# Nanobody substitutions against a Uma2 family endonuclease

Target, a Uma2 family endonuclease from Cytophagales: MDDVIELTEAEILRGKPMPSRNHSILEGRLSHLILDQYESTFDVLTELDLDLIYGTAIPDICIYPKLTFNWEDDDIIKMTTPPITTIEILSPRQAYEVLASKIRKVYFPSGVQSAWIVMPSVKTVQLFLANDSVQYFRDSIFNDPVTGIELDLKTVFK

Starting nanobody: EVQLLESGGGEVQPGGSLRLSCAASGFTVRTYVMSWYRQAPGKQREWVSTILLSGGTSYAESVKGRFTISRDNAKNTLYLQMSSLRAEDTAVYYCAAAEGRGLGKGSRLYWGQGTLVTVKP

The two are predicted to dock like this:
């Protein structure tokens, strides 16, 4: 049982609860903070529908290398290339174990290289690495050693 | 000053192999996110491959399984080993570097001059 919170029909099709206010604020703020500093190196994609070899998912935020595309080309509806990093923001109606299971069973086996779980209620970011390492950051400078992305968590949770 | 110098381009038959090098100066390649891009005539520059600070790698789908990015920290050099080359791989290949750390320092992307790879039809 991967879901301890009852989902609406729309949420079942989407595969996760609808975002709360705090989730939505952090999704926008994190995307802004990462792009403001790193957009020459990485692309930041939100609510991207992934169709990966070990499963489907819609992470809140994905970090990719700087992508190249023409707006004139056909769109990609479901992305089959794994992101470097997935970022999931824990909502009140979402079980932590659902996110942690997705990281271990879908993201890392499919080639994702780091994964964050952002926990707004405790102002904490948990960093998962593919070598089964898990680190916690609170009231400090967050660092993802895969990408080198750094964020001041006081700014993130302001 | 940050400088990047690519070498190793040339003409090759389809199915052949080629190794590109990018000698870096003014920084240590281990501390930067290093990438290869390419630009075919009349097309926009496209991402090929990246090696991350961790040493983790990512590849564009069109080259996955055929190209391997690597770095030699002792020689301060980035490599792209290309195999099973196809006509569509013909392009000028560029090395790019972005500083991967530095809260509040804003990333800057540095480019080499490029090296031409021609895969004969």
């Amino acid at each position: 049982m991967d879901d301890v919170i009852e989902l609406t029909e729309a949420e079942i099709l989407r595969g996760k609860p609808m975002p709360s206010r705090n989730h939505s604020i952090l999704e926008g703020r994190l995307s802004h903070l990462i792009l403001d500093q790193y957009e020459s190196t990485f692309d930041v994609l939100t609510e991207l529908d992934l169709d990966l070899i070990y499963g489907t998912a819609i992470p809140d935020i994905c970090i990719y290398p700087k992508l190249t595309f023409n707006w004139e080309d056909d769109d990609i509806i479901k992305m089959t290339t794994p992101p470097i990093t997935t970022i999931e923001i824990l909502s009140p109606r979402q079980a932590y174990e659902v996110l942690a299971s997705k990281i271990r069973k879908v993201y890392f086996p499919s080639g994702v290289q780091s994964a964050w779980i952002v926990m707004p209620s405790v102002k904490t970011v948990q960093l998962f690495l593919a070598n089964d390492s898990v680190q916690y950051f609170r009231d400090s400078i967050f660092n993802d050693p895969v990408t080198g992305i750094e964020l001041d968590l006081k700014t993130v949770f302001k | 000053e940050v400088q990047l110098l690519e070498s190793g381009g040339g003409e090759v038959q389809p199915g052949g192999s080629l190794r590109l090098s990018c000698a870096a100066s003014g920084f240590t390649v281990r501390t930067y996110v290093m990438s290869w891009y390419r630009q075919a005539p009349g097309k926009q520059r496209e991402w090929v491959s990246t090696i991350l600070l961790s040493g983790g790698t990512s590849y564009a789908e069109s080259v996955k399984g055929r190209f391997t990015i690597s770095r030699d920290n002792a020689k301060n050099t980035l490599y792209l080993q290309m195999s099973s080359l196809r006509a569509e791989d013909t392009a000028v290949y560029y090395c790019a570097a972005a500083e991967g750390r530095g809260l509040g320092k804003g990333s800057r992307l540095y480019w080499g001059q490029g090296t031409l790879v021609t895969v004969k039809p």

The target site spans a helix end and adjoining residues (Asp36 to Phe42), the strands and loop from Ile141 to Asp152, and a flank including Pro65 to Asn70, Ile84 and Gln113. Both chains are numbered sequentially, without an antibody scheme, and residues belong to the nanobody unless marked as the target's.

All structures and binding outcomes here are computed predictions, not measurements. Each design is made from, and compared with, the best so far, called the reference.

## 1. Ser54 to Gly

Ser54 in CDR2 rests against target Val146. Given glycine here, the model expects greatly diminished binding. No reliable bound structure emerges, so the cause is uncertain, though losing the side chain may remove packing and loosen the loop.

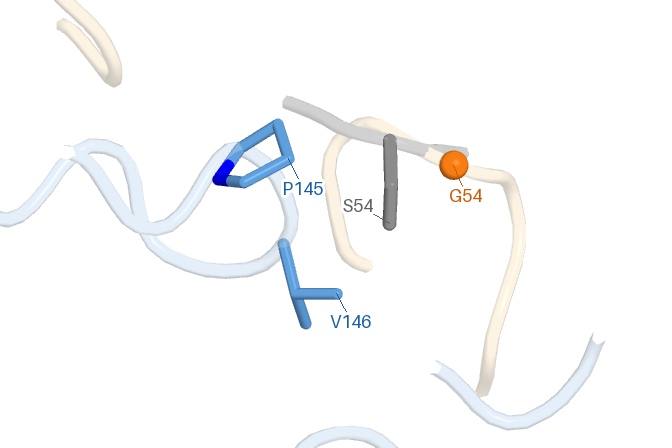
Ser54 to Gly near target Pro145 and Val146, with the old side chain gray, the new orange and target residues blue. Throughout, dashed lines are the polar contacts of just the one model drawn; some don't hold up in repeat predictions, and the text doesn't count them.

## 2. Gly106 to Lys

Gly106 in CDR3 only grazes target Gln37. The predicted effect of lysine on binding is strongly favorable, and this design becomes the reference.

Lys106 forms a salt bridge with target Asp36 and hydrogen-bonds to its backbone, while the Lys105 backbone gains a bond to target Gln37. A long, positive side chain probably suits this acidic helix end.

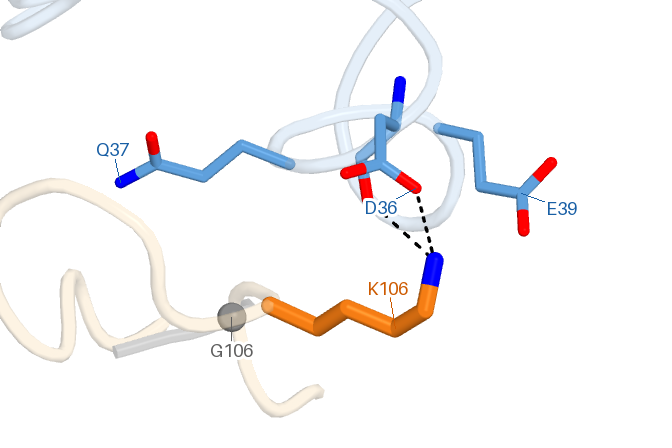
Gly106 to Lys beside target Asp36, Gln37 and Glu39.

## 3. Gly56 to Phe

Gly56 in CDR2 lies just within reach of target Gln113. In the prediction, the phenylalanine variant seems to bind far less strongly than the reference. It cannot be placed on the target with confidence. The ring may lack room, or the loop may need glycine's flexibility.

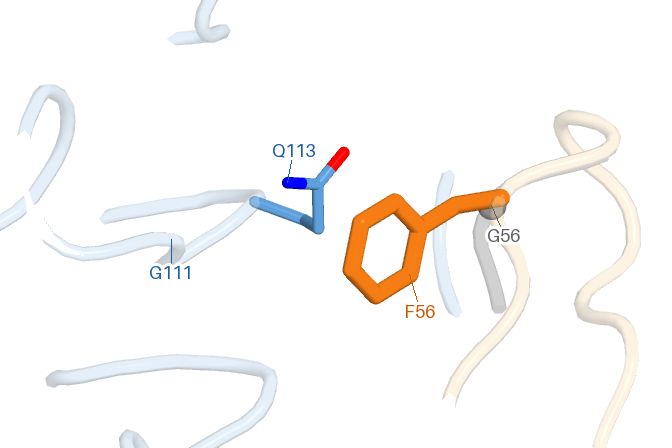
Gly56 to Phe near target Gly111 and Gln113.

## 4. Ser58 to Phe

Ser58 in CDR2 lightly contacts target Pro65, Ile84 and Gln113. Computed against the reference, phenylalanine is strongly negative for binding.

The ring lies against target Pro83, Ile84 and Gln113, but Thr57 loses its backbone hydrogen bond to target Gln113, and Leu52 leaves target Phe42. The added bulk may displace the surrounding loop.

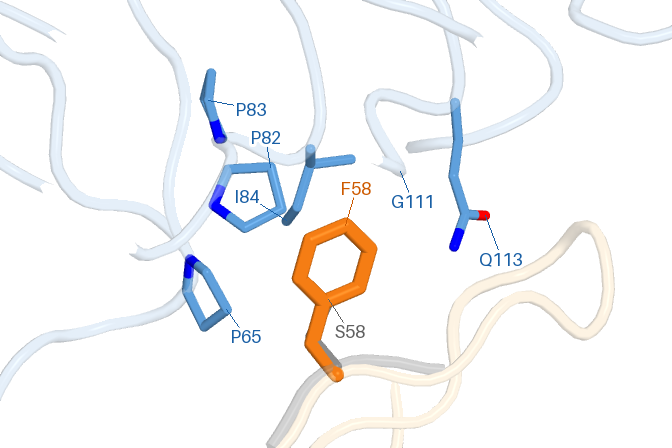
Ser58 to Phe among target Pro65, Pro83, Ile84 and Gln113.

## 5. Ser58 to Asn and Gly102 to Ser

Ser58 skims target Pro65, Ile84 and Gln113, while the backbone of Gly102 in CDR3 hydrogen-bonds to target Gln37. The binder with both substitutions is predicted to roughly match the reference, and neither is kept.

Asn58 meets target Pro65 and hydrogen-bonds to target Gln113, whereas Ser102 loses the backbone bond. The changes may offset each other, or both may matter little.

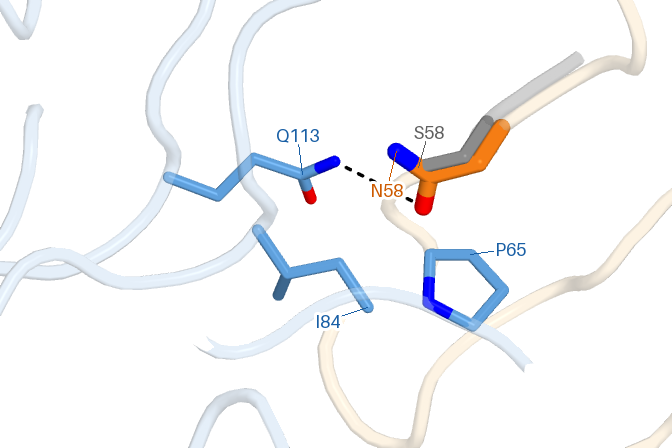
Ser58 to Asn with target Pro65, Ile84 and Gln113.

## 6. Leu109 to Thr

Leu109 in CDR3 makes marginal contact with target Ser40. With threonine, the model expects essentially unaltered binding, so leucine stays. Thr109 hydrogen-bonds to the backbone of target Ser40, and Ser107 also gains a bond to that residue. These bonds may merely replace ones made with water.

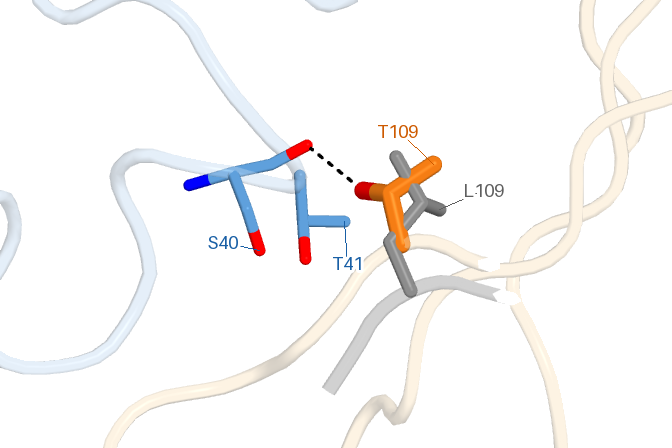
Leu109 to Thr beside target Ser40 and Thr41.

## 7. Gly100 to Val

Gly100 in CDR3 has no persistent contact with the target. Valine has a favorable computed effect on binding and joins Lys106 in the reference.

Val100 nestles among target Tyr38, Thr41, Phe42 and Gly148. In the framework, Tyr37 gains a hydrogen bond to the backbone of target Lys66, and Trp47 reaches target Leu67. Valine probably fills a largely nonpolar hollow and may also stiffen CDR3.

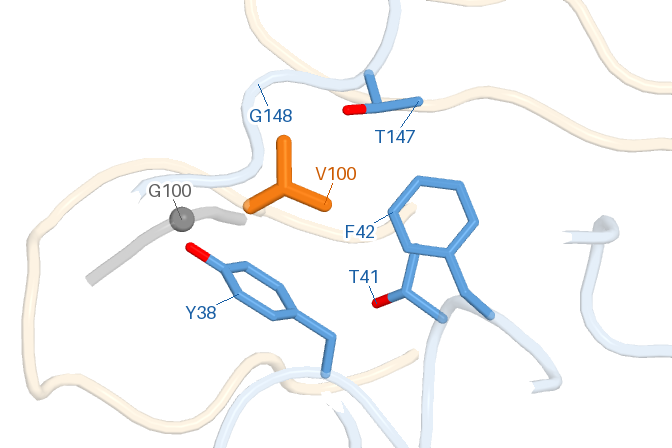
Gly100 to Val among target Tyr38, Thr41, Phe42, Thr147 and Gly148.

## 8. Ala98 to Asp and Lys106 to Gly

In CDR3, Ala98 sits against target Thr41 and Lys106 pairs with target Asp36. As modelled, this variant appears to bind less strongly than the reference.

Asp98 adds a hydrogen bond to target Thr41, but Gly106 gives up the links to target Asp36. Design 2 suggests that losing lysine is enough to explain the decline, and the aspartate's own effect is unresolved.

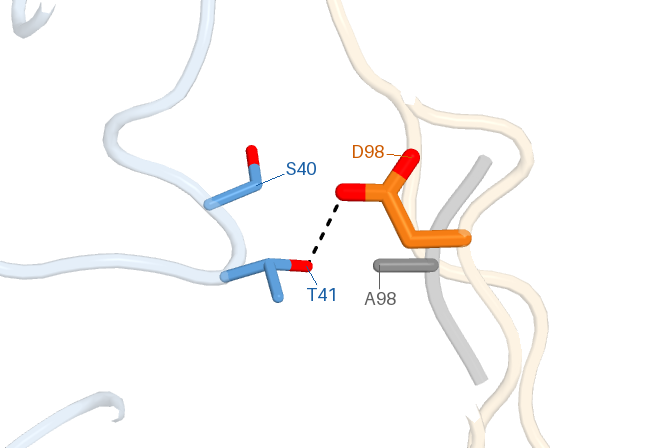
Ala98 to Asp near target Ser40 and Thr41.

## 9. Gly56 to Asn

Gly56 makes only faint contact with target Gln113. Asparagine's computed outcome against the reference is negative for binding.

Asn56 leans on target Gln113 and hydrogen-bonds to it, but the backbone bond between Leu53 and target Val146 disappears. Together with design 3, this suggests that CDR2 needs glycine here to hold its shape.

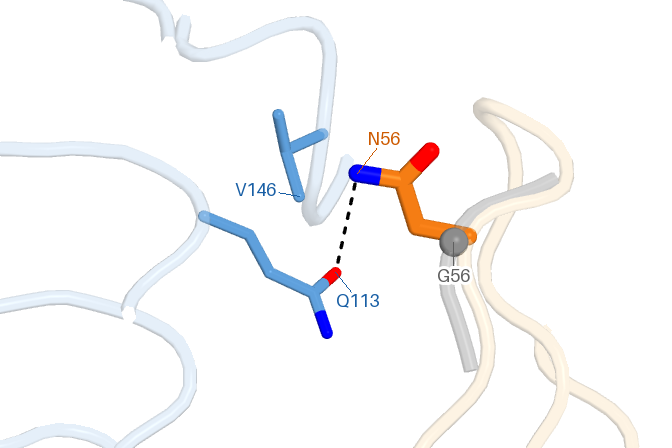
Gly56 to Asn with target Gln113 and Val146.

## 10. Lys106 to Asn

Lys106 engages both the side chain and the backbone of target Asp36. The binder with asparagine is predicted to underperform the reference. Asn106 only brushes target Asp36 and Gln37, which supports the idea that this position needs lysine's charge, reach or both.

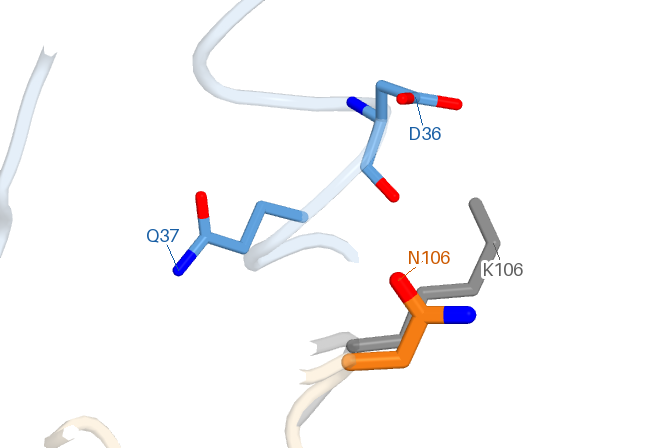
Lys106 to Asn beside target Asp36 and Gln37.

## 11. Ser107 to His

Ser107 in CDR3 hydrogen-bonds to target Gln37, Ser40 and Thr41 and touches target Tyr38. Given histidine, expected binding is about the same, and serine stays.

His107 keeps the bonds made by its backbone and lies along target Gln37 and Tyr38, but the hydroxyl's bonds are gone. Packing by the ring may compensate.

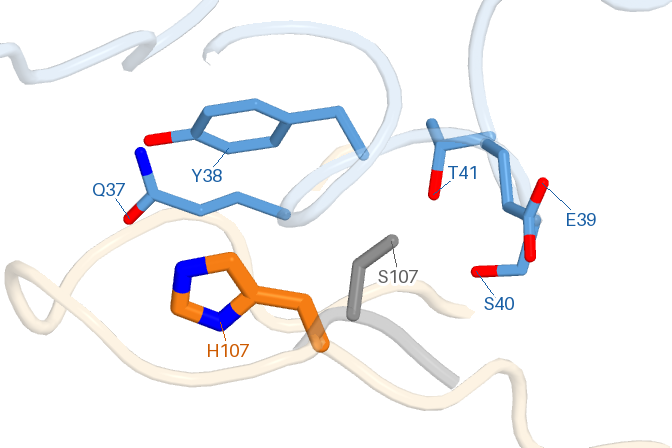
Ser107 to His alongside target Gln37 through Thr41.

## 12. Gly102 to Val

Gly102 bonds through its backbone to target Gln37. Valine's predicted effect on binding is about nil, leaving the reference unchanged. Val102 exchanges that bond for contact with target Tyr38, plausibly an even trade.

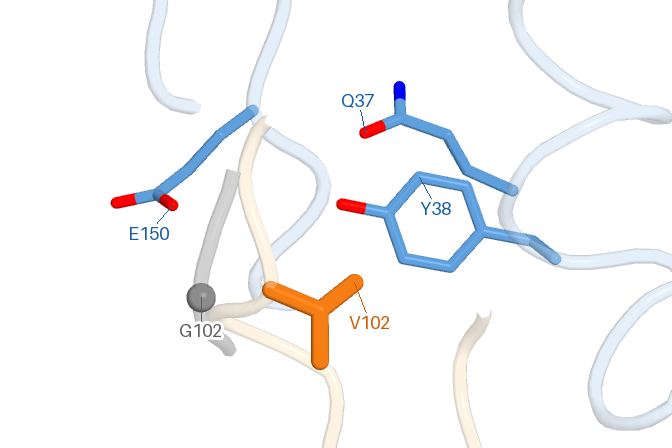
Gly102 to Val near target Gln37, Tyr38 and Glu150.

## 13. Lys105 to Asn

Lys105 in CDR3 also uses its backbone to hydrogen-bond to target Gln37. The modelled asparagine variant seems to bind about as strongly as the reference and is not kept. Asn105 retains only a glancing contact there, so neither the bond nor this lysine's charge appears essential.

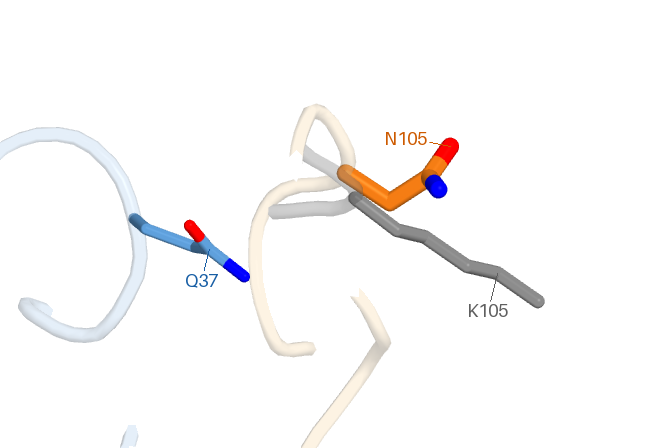
Lys105 to Asn beside target Gln37.

## 14. Val100 to Pro and Gly104 to Lys

Val100 contacts target Tyr38, Thr41, Phe42 and Gly148, while Gly104, further along CDR3, grazes target Gln37. Computed against the reference, the pair is strongly negative for binding.

Neither new residue holds a lasting contact, and Gly102 loses its bond to target Gln37. Losing valine's packing probably contributes, but either substitution could also distort the loop.

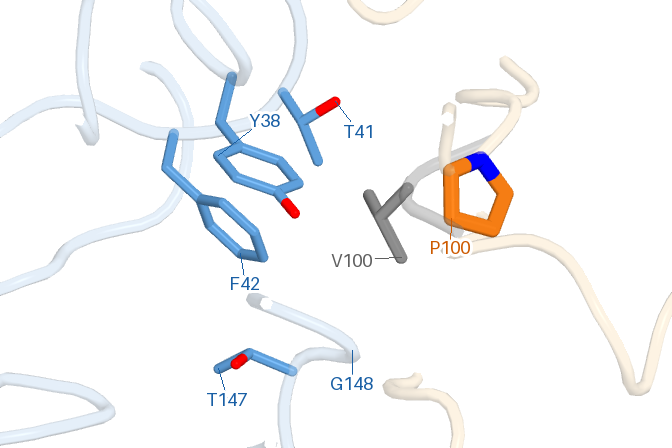
Val100 to Pro with target Tyr38, Thr41, Phe42, Thr147 and Gly148.

## 15. Ser54 to Leu and Gly102 to Val

Ser54 touches target Val146, and the Gly102 backbone bonds to target Gln37. The binder with both substitutions is predicted to outbind the reference and replaces it.

Leu54 covers target Pro145 and Val146, Leu53 adds packing against target Val146, and Val102 meets target Tyr38. Since Val102 alone is neutral in design 12, the gain probably comes from leucine covering this nonpolar target loop, though the two could cooperate.

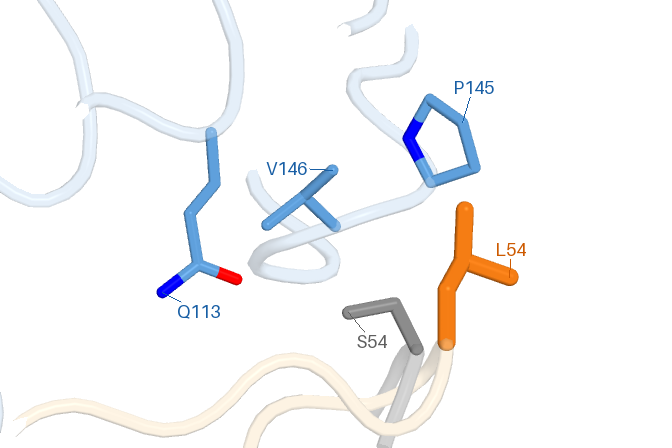
Ser54 to Leu near target Gln113, Pro145 and Val146.

## 16. Ser107 to Leu

Ser107 now touches target Tyr38 and Thr41, hydrogen-bonds to the latter, and pairs backbone to backbone with target Gln37. With leucine, the model expects greatly diminished binding.

Leu107 keeps these contacts except the hydrogen bond to target Thr41, and the framework's Tyr37 and Arg45 lose bonds to target Lys66 and Thr68, respectively. Histidine also lacks the hydroxyl yet is tolerated in an earlier reference, so that loss alone is an incomplete explanation. Leucine's branched, nonpolar shape may shift the binder.

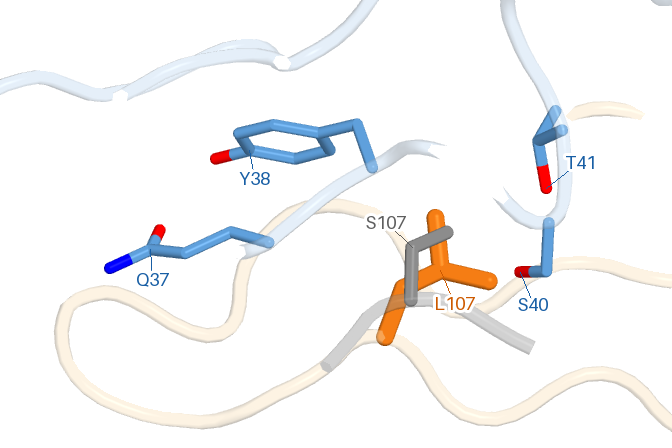
Ser107 to Leu among target Gln37, Tyr38, Ser40 and Thr41.

## 17. Leu54 to Tyr and Tyr59 to Lys

In CDR2, Leu54 lies over target Pro145 and Val146, and Tyr59 just reaches target Thr81. The pair's predicted effect on binding is unfavorable.

Both new residues keep those contacts, but Arg101 loses its salt bridge to target Glu150 and Leu52 leaves target Gln113. These indirect losses may explain the decline, which cannot be assigned to either substitution.

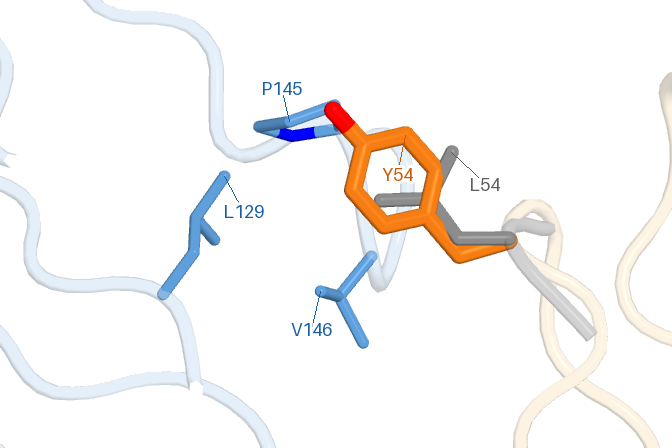
Leu54 to Tyr near target Leu129, Pro145 and Val146.

## The best design

Design 15 ranks highest, with predicted binding far better than the starting nanobody's. It carries Ser54 to Leu, Gly100 to Val, Gly102 to Val and Gly106 to Lys.

Final sequence: EVQLLESGGGEVQPGGSLRLSCAASGFTVRTYVMSWYRQAPGKQREWVSTILLLGGTSYAESVKGRFTISRDNAKNTLYLQMSSLRAEDTAVYYCAAAEVRVLGKKSRLYWGQGTLVTVKP

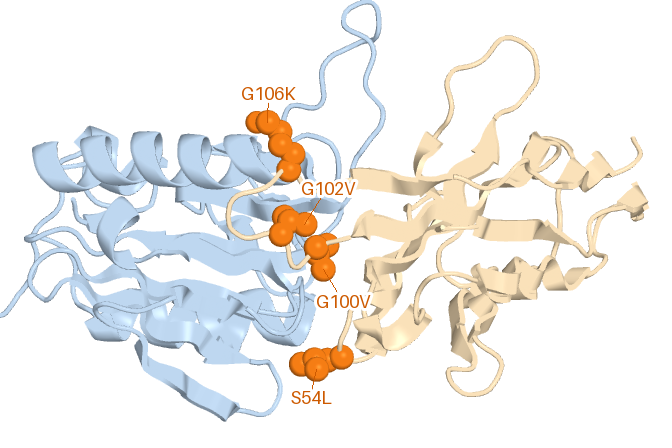
The final complex, with the target pale blue, the binder pale orange and side chains that differ from the start as orange spheres.

## What this target wants

The predictions favor a long, positive side chain at position 106 facing target Asp36, a compact hydrophobic one at 100 beside target Phe42 and Gly148, and an aliphatic one at 54 over target Pro145 and Val146. Positions 102, 105 and 109 appear more tolerant.

Several positions that are never varied also carry the modelled interface. Arg101 pairs with target Glu150, Leu103 lies against target Ile141 and Leu151, Leu52 against target Ile84 and Val146, and Trp47 against target Pro65 and Leu67. The backbones of Leu53 and Thr57 bond to target Val146 and Gln113, respectively.

The predictions also favor keeping glycine at 56 and a small polar residue at 58. They disfavor glycine at 54, phenylalanine at 58, leucine at 107, and the pairings of Pro100 with Lys104 and Tyr54 with Lys59. An added hydrogen bond does not by itself predict stronger binding, particularly when existing backbone contacts are lost along with it.